# Substitutions in a minibinder against a succinylglutamate desuccinylase/aspartoacylase domain

An arginine on a helix marks the binding site of this target, a succinylglutamate desuccinylase/aspartoacylase catalytic domain-containing protein from Pseudomonadota. Much of the remaining site consists of loops carrying charges of both signs.

Target sequence: MSLSTVWTEVDLEAPGRQVGFIRVEHSVHRSAYGTIALPFAVFANGSGPTILLMAGSHGDEYEGQLALTRLIRTLDVSRIRGRILVLPAANQPAVKAGRRTSPLDNGNLNRSFGDRFADTPTGQIAAFITEELLARCDVFLDLHSGGSSLDHIPCSYADLGTDRSMAQRTFAALEAMNAPLSWAQAGCPEGPVAGRAAVRKRVMHLSGEFGGGGRLDHGALDVAERCIYRLLDHLDILEMEEKWRADIRTRFVFNSQEHFIYAPQEGVFEPLARLGETVEAGQLAGYLHRPELPMDPPVEIRFKAEGTVAVIRSMGRSEQGDCLFQLLGETRREEILEMMESMP

Starting minibinder, 92 residues: GFTKADLDELVELLAAVFDEIKKKNKKKARQLNKGFFALRKAVRAADDGGDQDEVQAALKEFAAAFKPFRESREDSSEAVERLGAFIKKHLS

The predicted pose of the binder on its target:
């Protein structure tokens, strides 16, 4: 496939440290021959795995963007075995705007992986990531957060795919990241998301949610940085510093439909539970108030299952259908191991 | 040449052997890095409809680096033996 409207001046095959841009052709009134310029770095030394580290699929998710920006400034290429591709601001127009989607085309990058999107700037970025970057990769780490609308407890994620051997390697990498929570998912449906693009290219897909609420959280940033260095060490790409070593303490989690609580109607959302709290089915979770109808009693919101509160809506006003909470249930390492053994 | 089944088998054998060696001793696994990642790249290209001549060449180069592991009692395993047999079958 030719991507003549998207290119990079960075030589993906050359050794050493390179910092430059991926460029999307962008002819507009302000500049007839302009480009959308995505910051991009490559660190290559010796022989080893190739990994893509990506953040900024959504422009309002800051911890990954800063973690990767710091990595670009501090990484010593002479210590690397293999290749690290770093894309700290993947949907650059969305990153520049501080928004979930690009103001240029309303594109959500993590909904733009597929042939039907290739005629928009966001879709062209997704196509380049798929065909030029993921095609060269062994591993893909995609860093997210709850963005502007959600506070998210730090949690790493893996799409295990359907192949037993790859699933087992992916799980080992997820465990090595040692985030406070680790979510390993099998049976993921196809869709226009980056993780499915990686799986189709036979690339190990890892991800995580680090923070939210439209702000930068130093605790979540620290978790993201620890996860990055632990993963690089696990892959033998870069030996981690002693300060990052720790016993494996991650808790394994899962998600099901009853873990989501959606607003049944509009209103001002009053949460009564806190991020990280363990809750029970039927427990009062909060209220939706209607200040425009002050004589009406508030609507009660209740949890439908037990679990850990992993997500809370951070915006005060809610519309019908907005996600108010997401729980994560606990599962055992052994159950995940058994699930992978049943794969072909 | 390599059938699709041959390439699938090679991918599985390579992954198993590399992971075993890496768990036991990362420094030993590094001895295979150049050959292993070159061969994985060649197989990936062949799976995408590319020329299989690169697979043959990369396998030959890998086989040379892998020889000490095939001959070592210390590194003996079913996976190592199966990969050795695969190499013998496909390199004349």
């Amino acid at each position: 496939m030719s991507l003549s409207t998207v290119w990079t001046e960075v030589d993906l095959e050359a050794p050493g440290r390179q910092v430059g841009f991926i460029r999307v052709e962008h002819s507009v009134h302000r500049s007839a021959y302009g480009t959308i310029a995505l910051p991009f770095a490559v660190f290559a030394n010796g022989s080893g795995p190739t990994i893509l580290l990506m953040a900024g699929s959504h422009g309002d998710e800051y911890e990954g963007q800063l973690a990767l920006t710091r990595l670009i400034r501090t990484l010593d290429v002479s210590r690397i075995r293999g290749r690290i591709l770093v894309l700290p601001a993947a949907n650059q127009p969305a990153v520049k705007a501080g928004r979930r989607t690009s103001p240029l085309d309303n594109g959500n990058l993590n909904r733009s992986f597929g042939d039907r999107f290739a005629d928009t700037p966001t879709g062209q970025i997704a196509a380049f990531i798929t065909e030029e970057l993921l095609a060269r990769c062994d591993v893909f780490l995609d860093l997210h957060s709850g963005g502007s609308s959600l506070d998210h407890i730090p949690c790493s994620y893996a799409d295990l795919g359907t192949d037993r051997s790859m699933a087992q390697r992916t799980f080992a990498a997820l465990e090595a990241m040692n985030a406070p929570l680790s979510w390993a998912q099998a049976g993921c449906p196809e869709g226009p998301v980056a993780g499915r693009a990686a799986v189709r290219k036979r690339v190990m897909h890892l991800s995580g949610e680090f923070g939210g609420g439209g702000r930068l959280d130093h605790g979540a940033l620290d978790v993201a940085e620890r996860c990055i260095y632990r993963l690089l060490d696990h892959l033998d790409i870069l030996e981690m510093e002693e300060k990052w070593r720790a016993d494996i303490r991650t808790r394994f989690v899962f998600n099901s439909q009853e873990h989501f609580i959606y607003a049944p109607q509009e209103g001002v959302f009053e949460p009564l539970a806190r991020l990280g709290e363990t809750v029970e089915a039927g427990q009062l979770a909060g209220y939706l108030h209607r200040p425009e109808l002050p004589m009406d009693p508030p609507v009660e919101i209740r949890f439908k299952a037990e679990g850990t509160v992993a997500v809370i809506r951070s915006m005060g006003r809610s519309e019908q259908g907005d996600c108010l909470f997401q729980l994560l249930g606990e599962t055992r390492r052994e159950e995940i191991l058994e699930m992978m053994e049943s794969m072909p | 040449g390599f059938t699709k089944a041959d390439l699938d088998e090679l991918v599985e054998l390579l992954a198993a052997v590399f992971d075993e060696i890496k768990k036991k001793n990362k420094k030993k696994a590094r001895q295979l890095n150049k050959g292993f990642f070159a061969l994985r790249k060649a197989v990936r290209a062949a799976d995408d409809g590319g020329d299989q001549d690169e697979v043959q060449a990369a396998l030959k180069e890998f086989a040379a680096a892998f020889k000490p592991f095939r001959e070592s009692r210390e590194d003996s395993s079913e996976a190592v033996e199966r990969l050795g047999a695969f190499i013998k079958k496909h390199l004349s």

All structures and effects on binding described here are a prediction model's estimates, not measurements.

At the start, the binder's first helix rests Ala15 and Asp19 against that arginine, target Arg169. Its second helix meets target loop residues including Ser47 to Pro49, Asp138 and Arg202. Each round alters the current lead, the best design so far.

## Round 1: D8T, R30N and F37W

Set against the starting design, this variant is predicted to bind far more weakly. Originally, binder Asp8 grazes target Arg202, Arg30 forms a salt bridge with target Asp236, and Phe37 lies against target Gly48 and Pro49. The variant cannot be placed reliably on the target. A lost charge pair or an oversized ring could be responsible, but their effects cannot be separated.

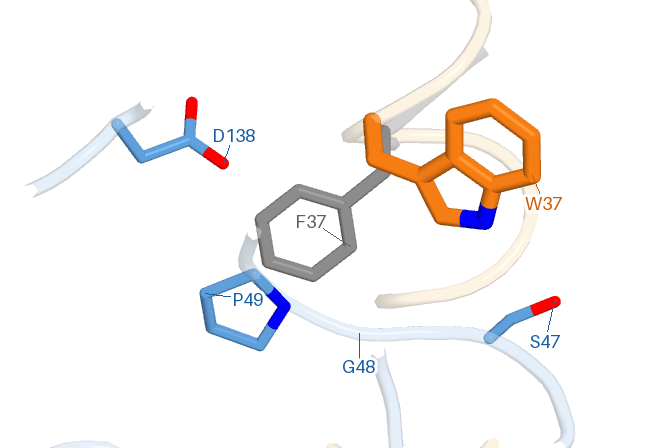
F37W overlaid on the earlier pose near target Gly48, Pro49 and Asp138, with the old side chain gray, the new one orange and target residues blue. Each close-up shows one of several predicted models, with close polar atoms joined by dashes; only those that persist from model to model count as bonds in the text.

## Round 2: D47F

It would seem that D47F leaves predicted affinity much lower. Binder Asp47, on the second helix, pairs with target Arg202, and the variant has no dependable binding position. Phenylalanine cannot form a salt bridge, and the starting interface may have too little support elsewhere to spare this one.

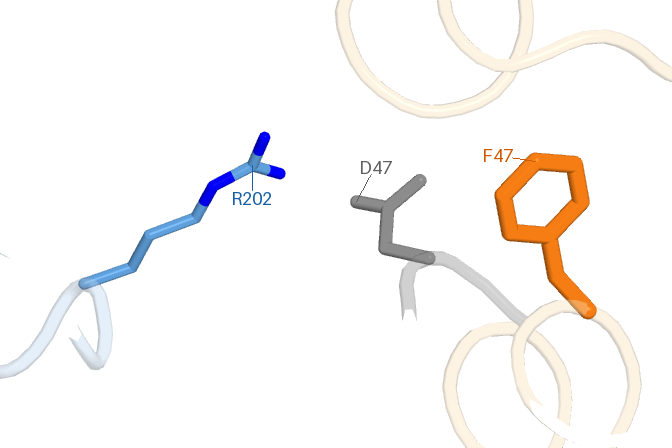
D47F overlaid on the earlier pose beside target Arg202.

## Round 3: A15D

Once A15D is made, the modelled interaction is strengthened. Binder Ala15 merely rests against target Arg169. Aspartate keeps that contact and adds a salt bridge, which probably explains the gain. Elsewhere, binder Phe37 reaches target Asp138 and binder Asp48 pairs with target Lys201, while binder Lys26 loses its hydrogen bond to the backbone of target Asp233. A15D is carried forward.

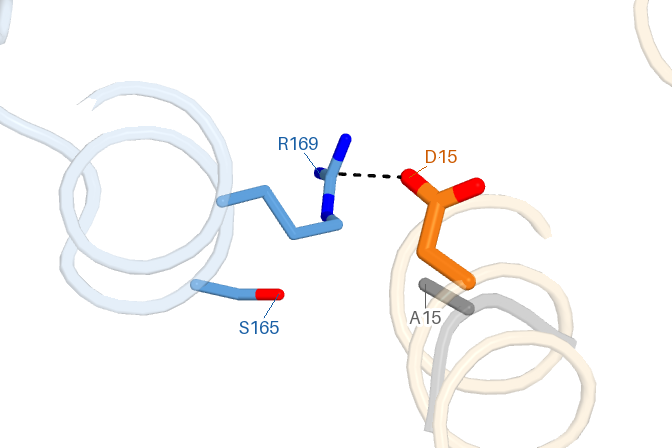
A15D beside target Ser165 and Arg169.

## Round 4: K4A, K22S and R30D

With these substitutions, predicted binding deteriorates sharply. In the current lead, Lys4 sits near the similarly charged target Arg202, Lys22 donates a hydrogen bond to the backbone of target His234, and Arg30 touches target Arg81 while pairing with Asp236. No convincing complex emerges for the variant. Serine may be too short to replace Lys22, and binder Asp30 could repel target Asp236, though neither effect is isolated.

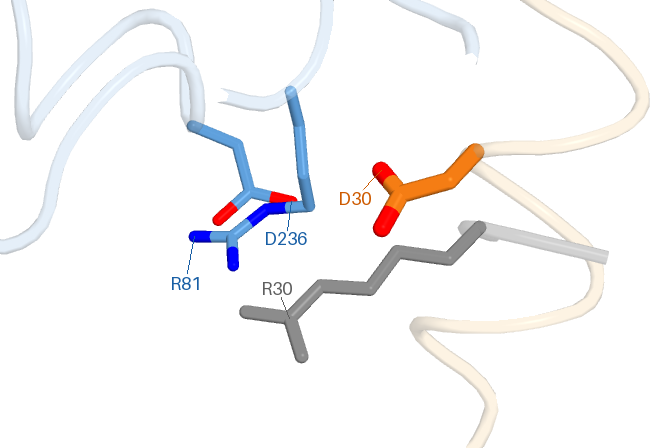
R30D overlaid on the earlier pose near target Arg81 and Asp236.

## Round 5: K22Y, V43Y and R44W

The computed verdict on this trio is greatly reduced binding. Besides Lys22, the binder gives up Val43, which brushes target Arg202, and Arg44, which bonds to the backbone of target Cys137 and pairs with Asp138. The new contacts are uncertain, but bulky aromatic rings are plausibly poor replacements for the two flexible, charged side chains.

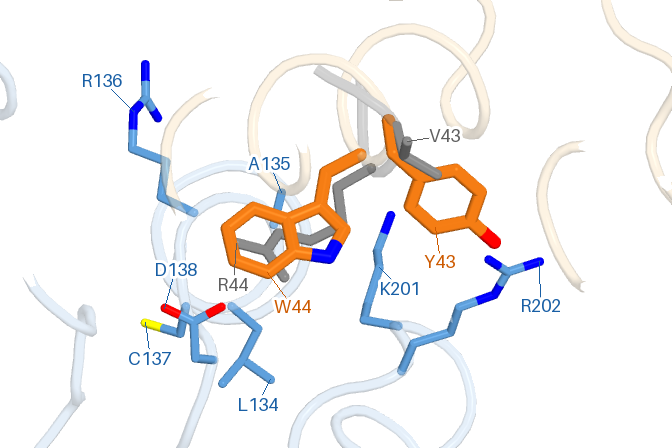
R44W and V43Y overlaid on the earlier pose near target Cys137, Asp138, Lys201 and Arg202.

## Round 6: K22E

Compared with the current lead, the K22E variant is expected to bind far more weakly. Glutamate cannot donate the hydrogen bond that binder Lys22 makes to the backbone of target His234, and it places a negative charge near target Asp236. Both changes probably contribute.

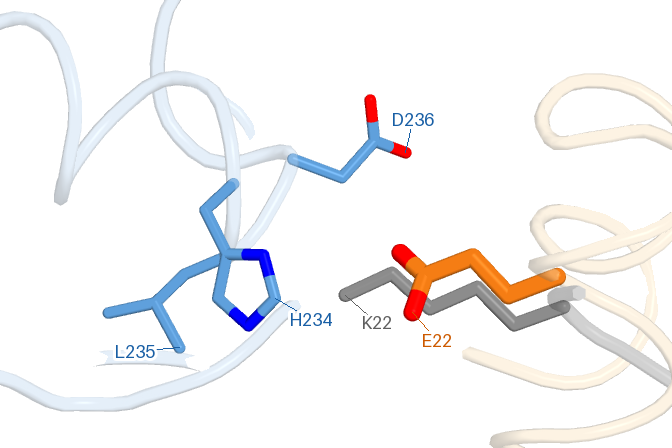
K22E beside target His234, Leu235 and Asp236.

## Round 7: F37I

F37I appears to leave computed affinity much lower. The ring of binder Phe37 spans target Gly48, Pro49 and Asp138, whereas the isoleucine variant has no reliable placement. Glycine leaves the backbone exposed, and a flat ring probably covers that surface better than a branched side chain.

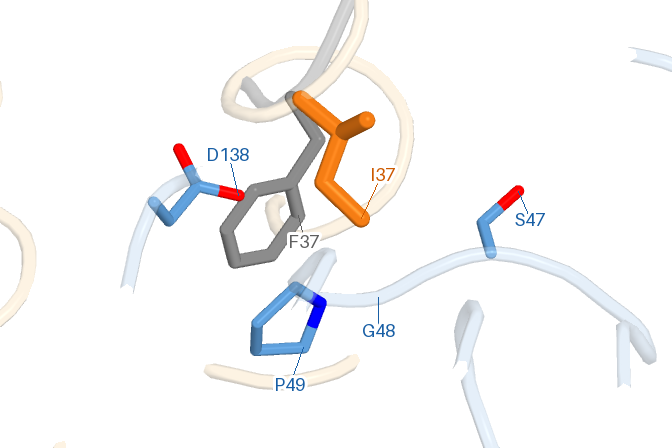
F37I overlaid on the earlier pose near target Gly48, Pro49 and Asp138.

## Round 8: F37L

Once F37L is made, the predicted interaction is severely undermined. Leucine branches farther from the backbone than isoleucine, yet it too yields no trustworthy fit against target Gly48 and Pro49. Hydrophobicity alone seems insufficient at binder position 37, where phenylalanine's size and shape are likely to matter.

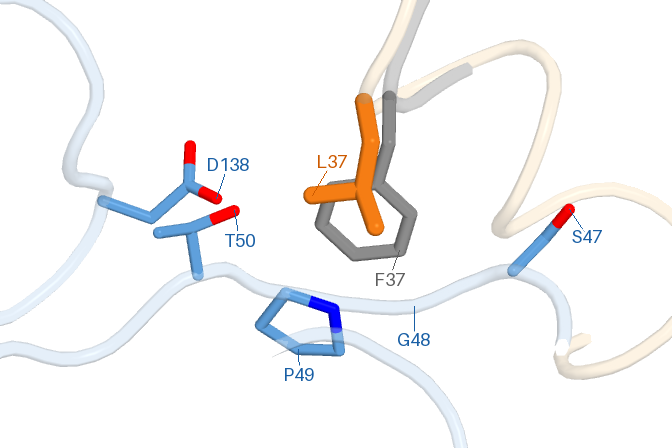
F37L overlaid on the earlier pose near target Ser47 to Thr50 and Asp138.

## Round 9: K26W

With K26W, modelled binding falls far below that of the current lead. Binder Lys26, early in the second helix, only skims target Asp233 and Asp236, and the variant's position is unresolved. Such light contacts do not explain so large a loss, although longer-range attraction to the two acids may play a part.

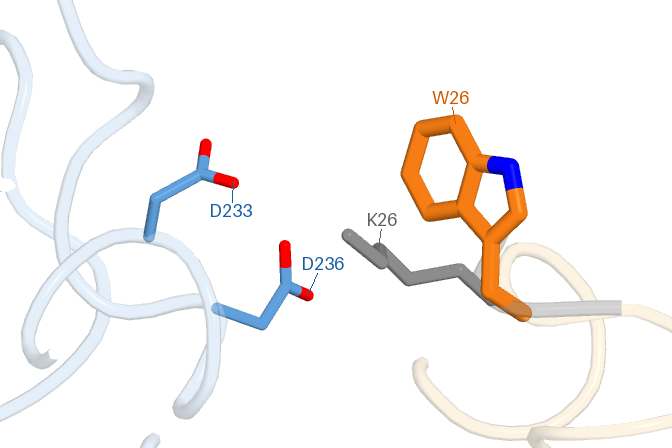
K26W overlaid on the earlier pose near target Asp233 and Asp236.

## Round 10: F36Y

The verdict on F36Y is greatly improved predicted binding. Binder Phe36, on the second helix, has no consistent contact with the target, whereas tyrosine forms a hydrogen bond to target Arg169. The added hydroxyl presumably supplies a polar partner while preserving the ring's fit. Although binder Asp48 loses its salt bridge to target Lys201, F36Y joins A15D in the current lead.

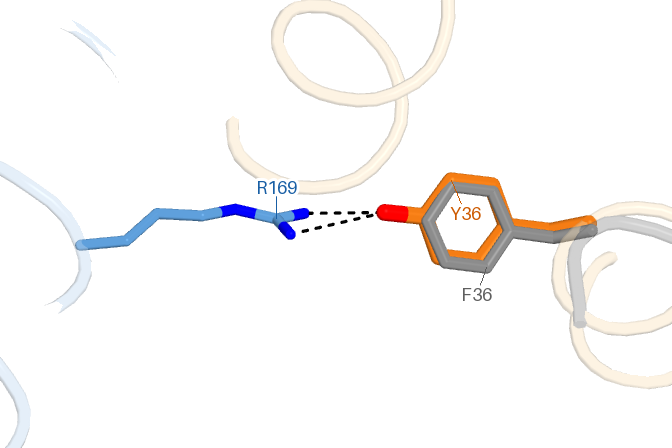
F36Y beside target Arg169.

## Round 11: R40W

Against the current lead, the R40W variant is predicted to bind much more weakly. Binder Arg40 pairs with target Asp138 while lying near the positive charge of target Arg169. With tryptophan, no well-defined complex is obtained, perhaps because a broad, rigid, uncharged ring fits poorly among these charged groups.

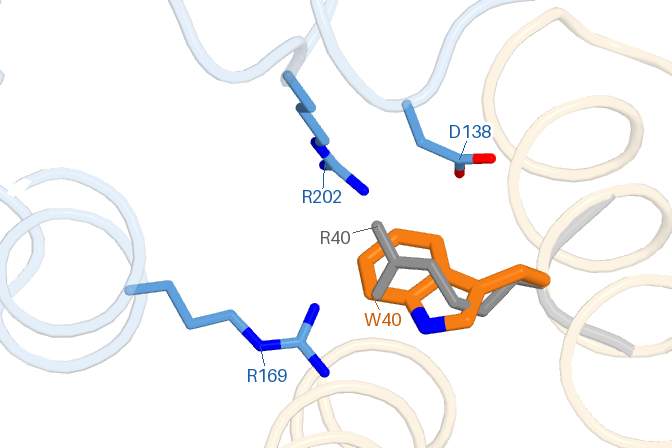
R40W overlaid on the earlier pose near target Asp138, Arg169 and Arg202.

## Round 12: D15A, K22E and K24S

It would seem that these substitutions leave modelled affinity lower. The binder shifts, and its residue 15 trades the salt bridge with target Arg169 for contacts with Arg164, Ser165 and Gln168. Binder Asp19 likewise leaves target Arg169 for Arg164 and Gln168. Binder residue 22 loses its bond to target His234 and pairs with Arg169 instead, while position 24 makes no lasting contact in either form. The new arrangement apparently fails to repay what is lost.

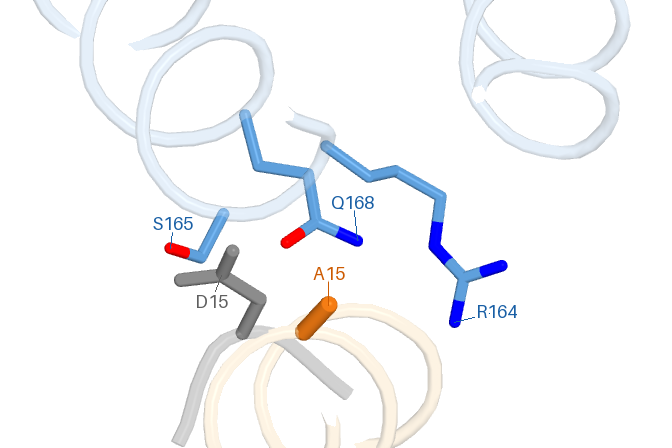
D15A near target Arg164, Ser165 and Gln168, with the old binder overlaid on the new pose.

## Round 13: K4Y, D15Q and K22L

Once these substitutions are made, the computed interaction is greatly weakened. Replacing binder Lys4 removes a positive charge near target Arg202. However, glutamine cannot keep the salt bridge to target Arg169, nor leucine the hydrogen bond to target His234. The variant's placement is uncertain, and no single substitution can be blamed.

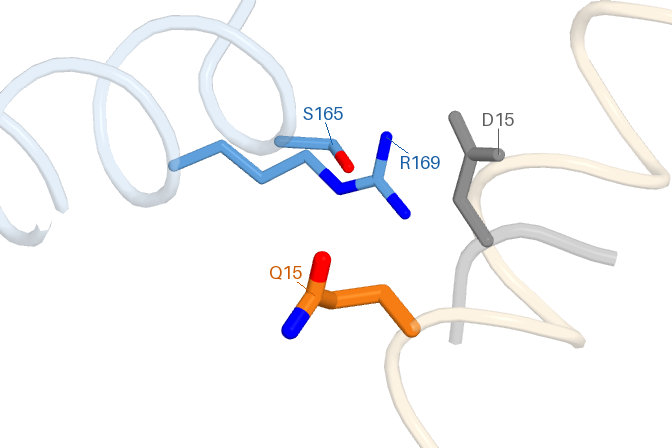
D15Q overlaid on the earlier pose near target Ser165 and Arg169.

## Round 14: R40K

With R40K, predicted binding holds about steady. Binder Lys40 stays near target Arg169 but lacks the salt bridge to Asp138, and binder Arg44 loses its hydrogen bond to target Cys137. That bridge thus seems dispensable, suggesting that tryptophan's difficulty here is its bulk or lack of charge. The current lead is unchanged.

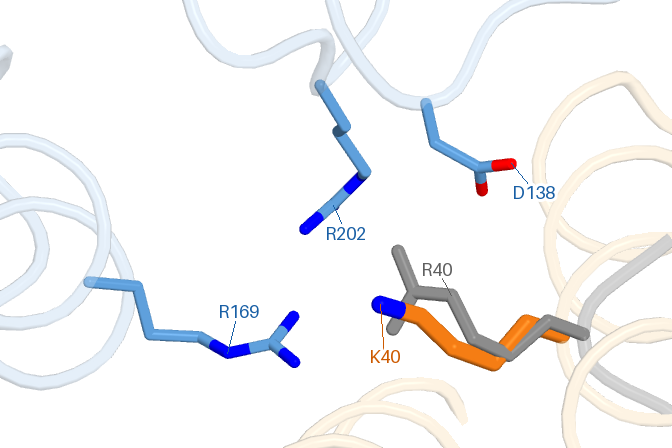
R40K near target Asp138, Arg169 and Arg202.

## Round 15: R40K, K41R and D47F

The predicted verdict on this combination is improved binding. Binder Lys40 again lacks the bridge to target Asp138. Binder Arg41 keeps lysine's pairing with target Glu13 and also lies against target Arg136, despite their like charges. Binder Phe47 gives up the salt bridge to target Arg202 but remains against it, as aromatic rings often do with arginine. Binder Asn33 gains packing with target Gly48, and binder Arg44 with target Asp138 and Arg202.

All three substitutions are kept, and none can be credited alone. The contrast with round 2 suggests that Phe47 depends on its context, perhaps on support from binder Asp15, Tyr36 or Arg41.

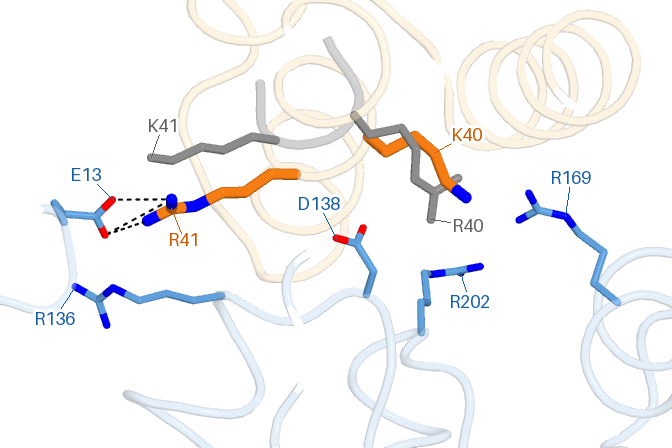
K41R and R40K near target Glu13, Arg136, Asp138, Arg169 and Arg202.

## The design with A15D, F36Y, R40K, K41R and D47F

The round 15 variant is the best overall. It is predicted to bind far better than the start, and its interface is modelled with confidence.

Final sequence: GFTKADLDELVELLDAVFDEIKKKNKKKARQLNKGYFALKRAVRAAFDGGDQDEVQAALKEFAAAFKPFRESREDSSEAVERLGAFIKKHLS

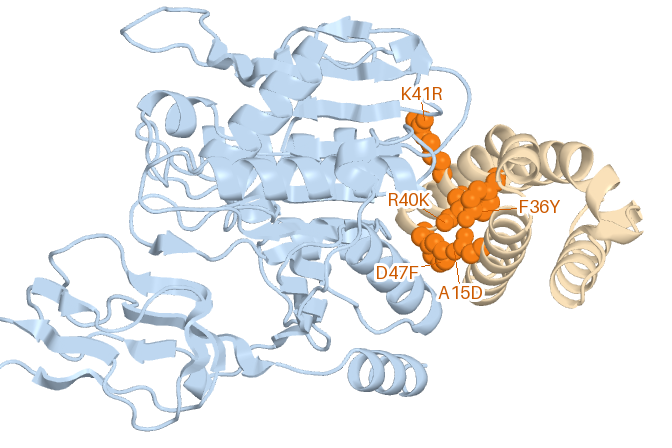
The final complex, with the target pale blue, the binder pale orange and side chains that differ from the start as orange spheres.

## What this target wants from a binder

The predictions favor surrounding target Arg169 with oxygen atoms, from aspartates at binder positions 15 and 19 and tyrosine at 36. They also favor phenylalanine at 37 over target Gly48 and Pro49, lysine at 22 for the backbone of target His234, and, for less clear reasons, lysine at 26. Arginines at binder positions 30, 41 and 44 pair with target Asp236, Glu13 and Asp138 respectively, though none is varied alone. Position 40 accepts arginine or lysine. Opposite target Arg202, position 47 takes aspartate, or phenylalanine in the final combination.

The predictions disfavor branched aliphatic residues at binder position 37, tryptophan at 26 or 40, and glutamate at 22.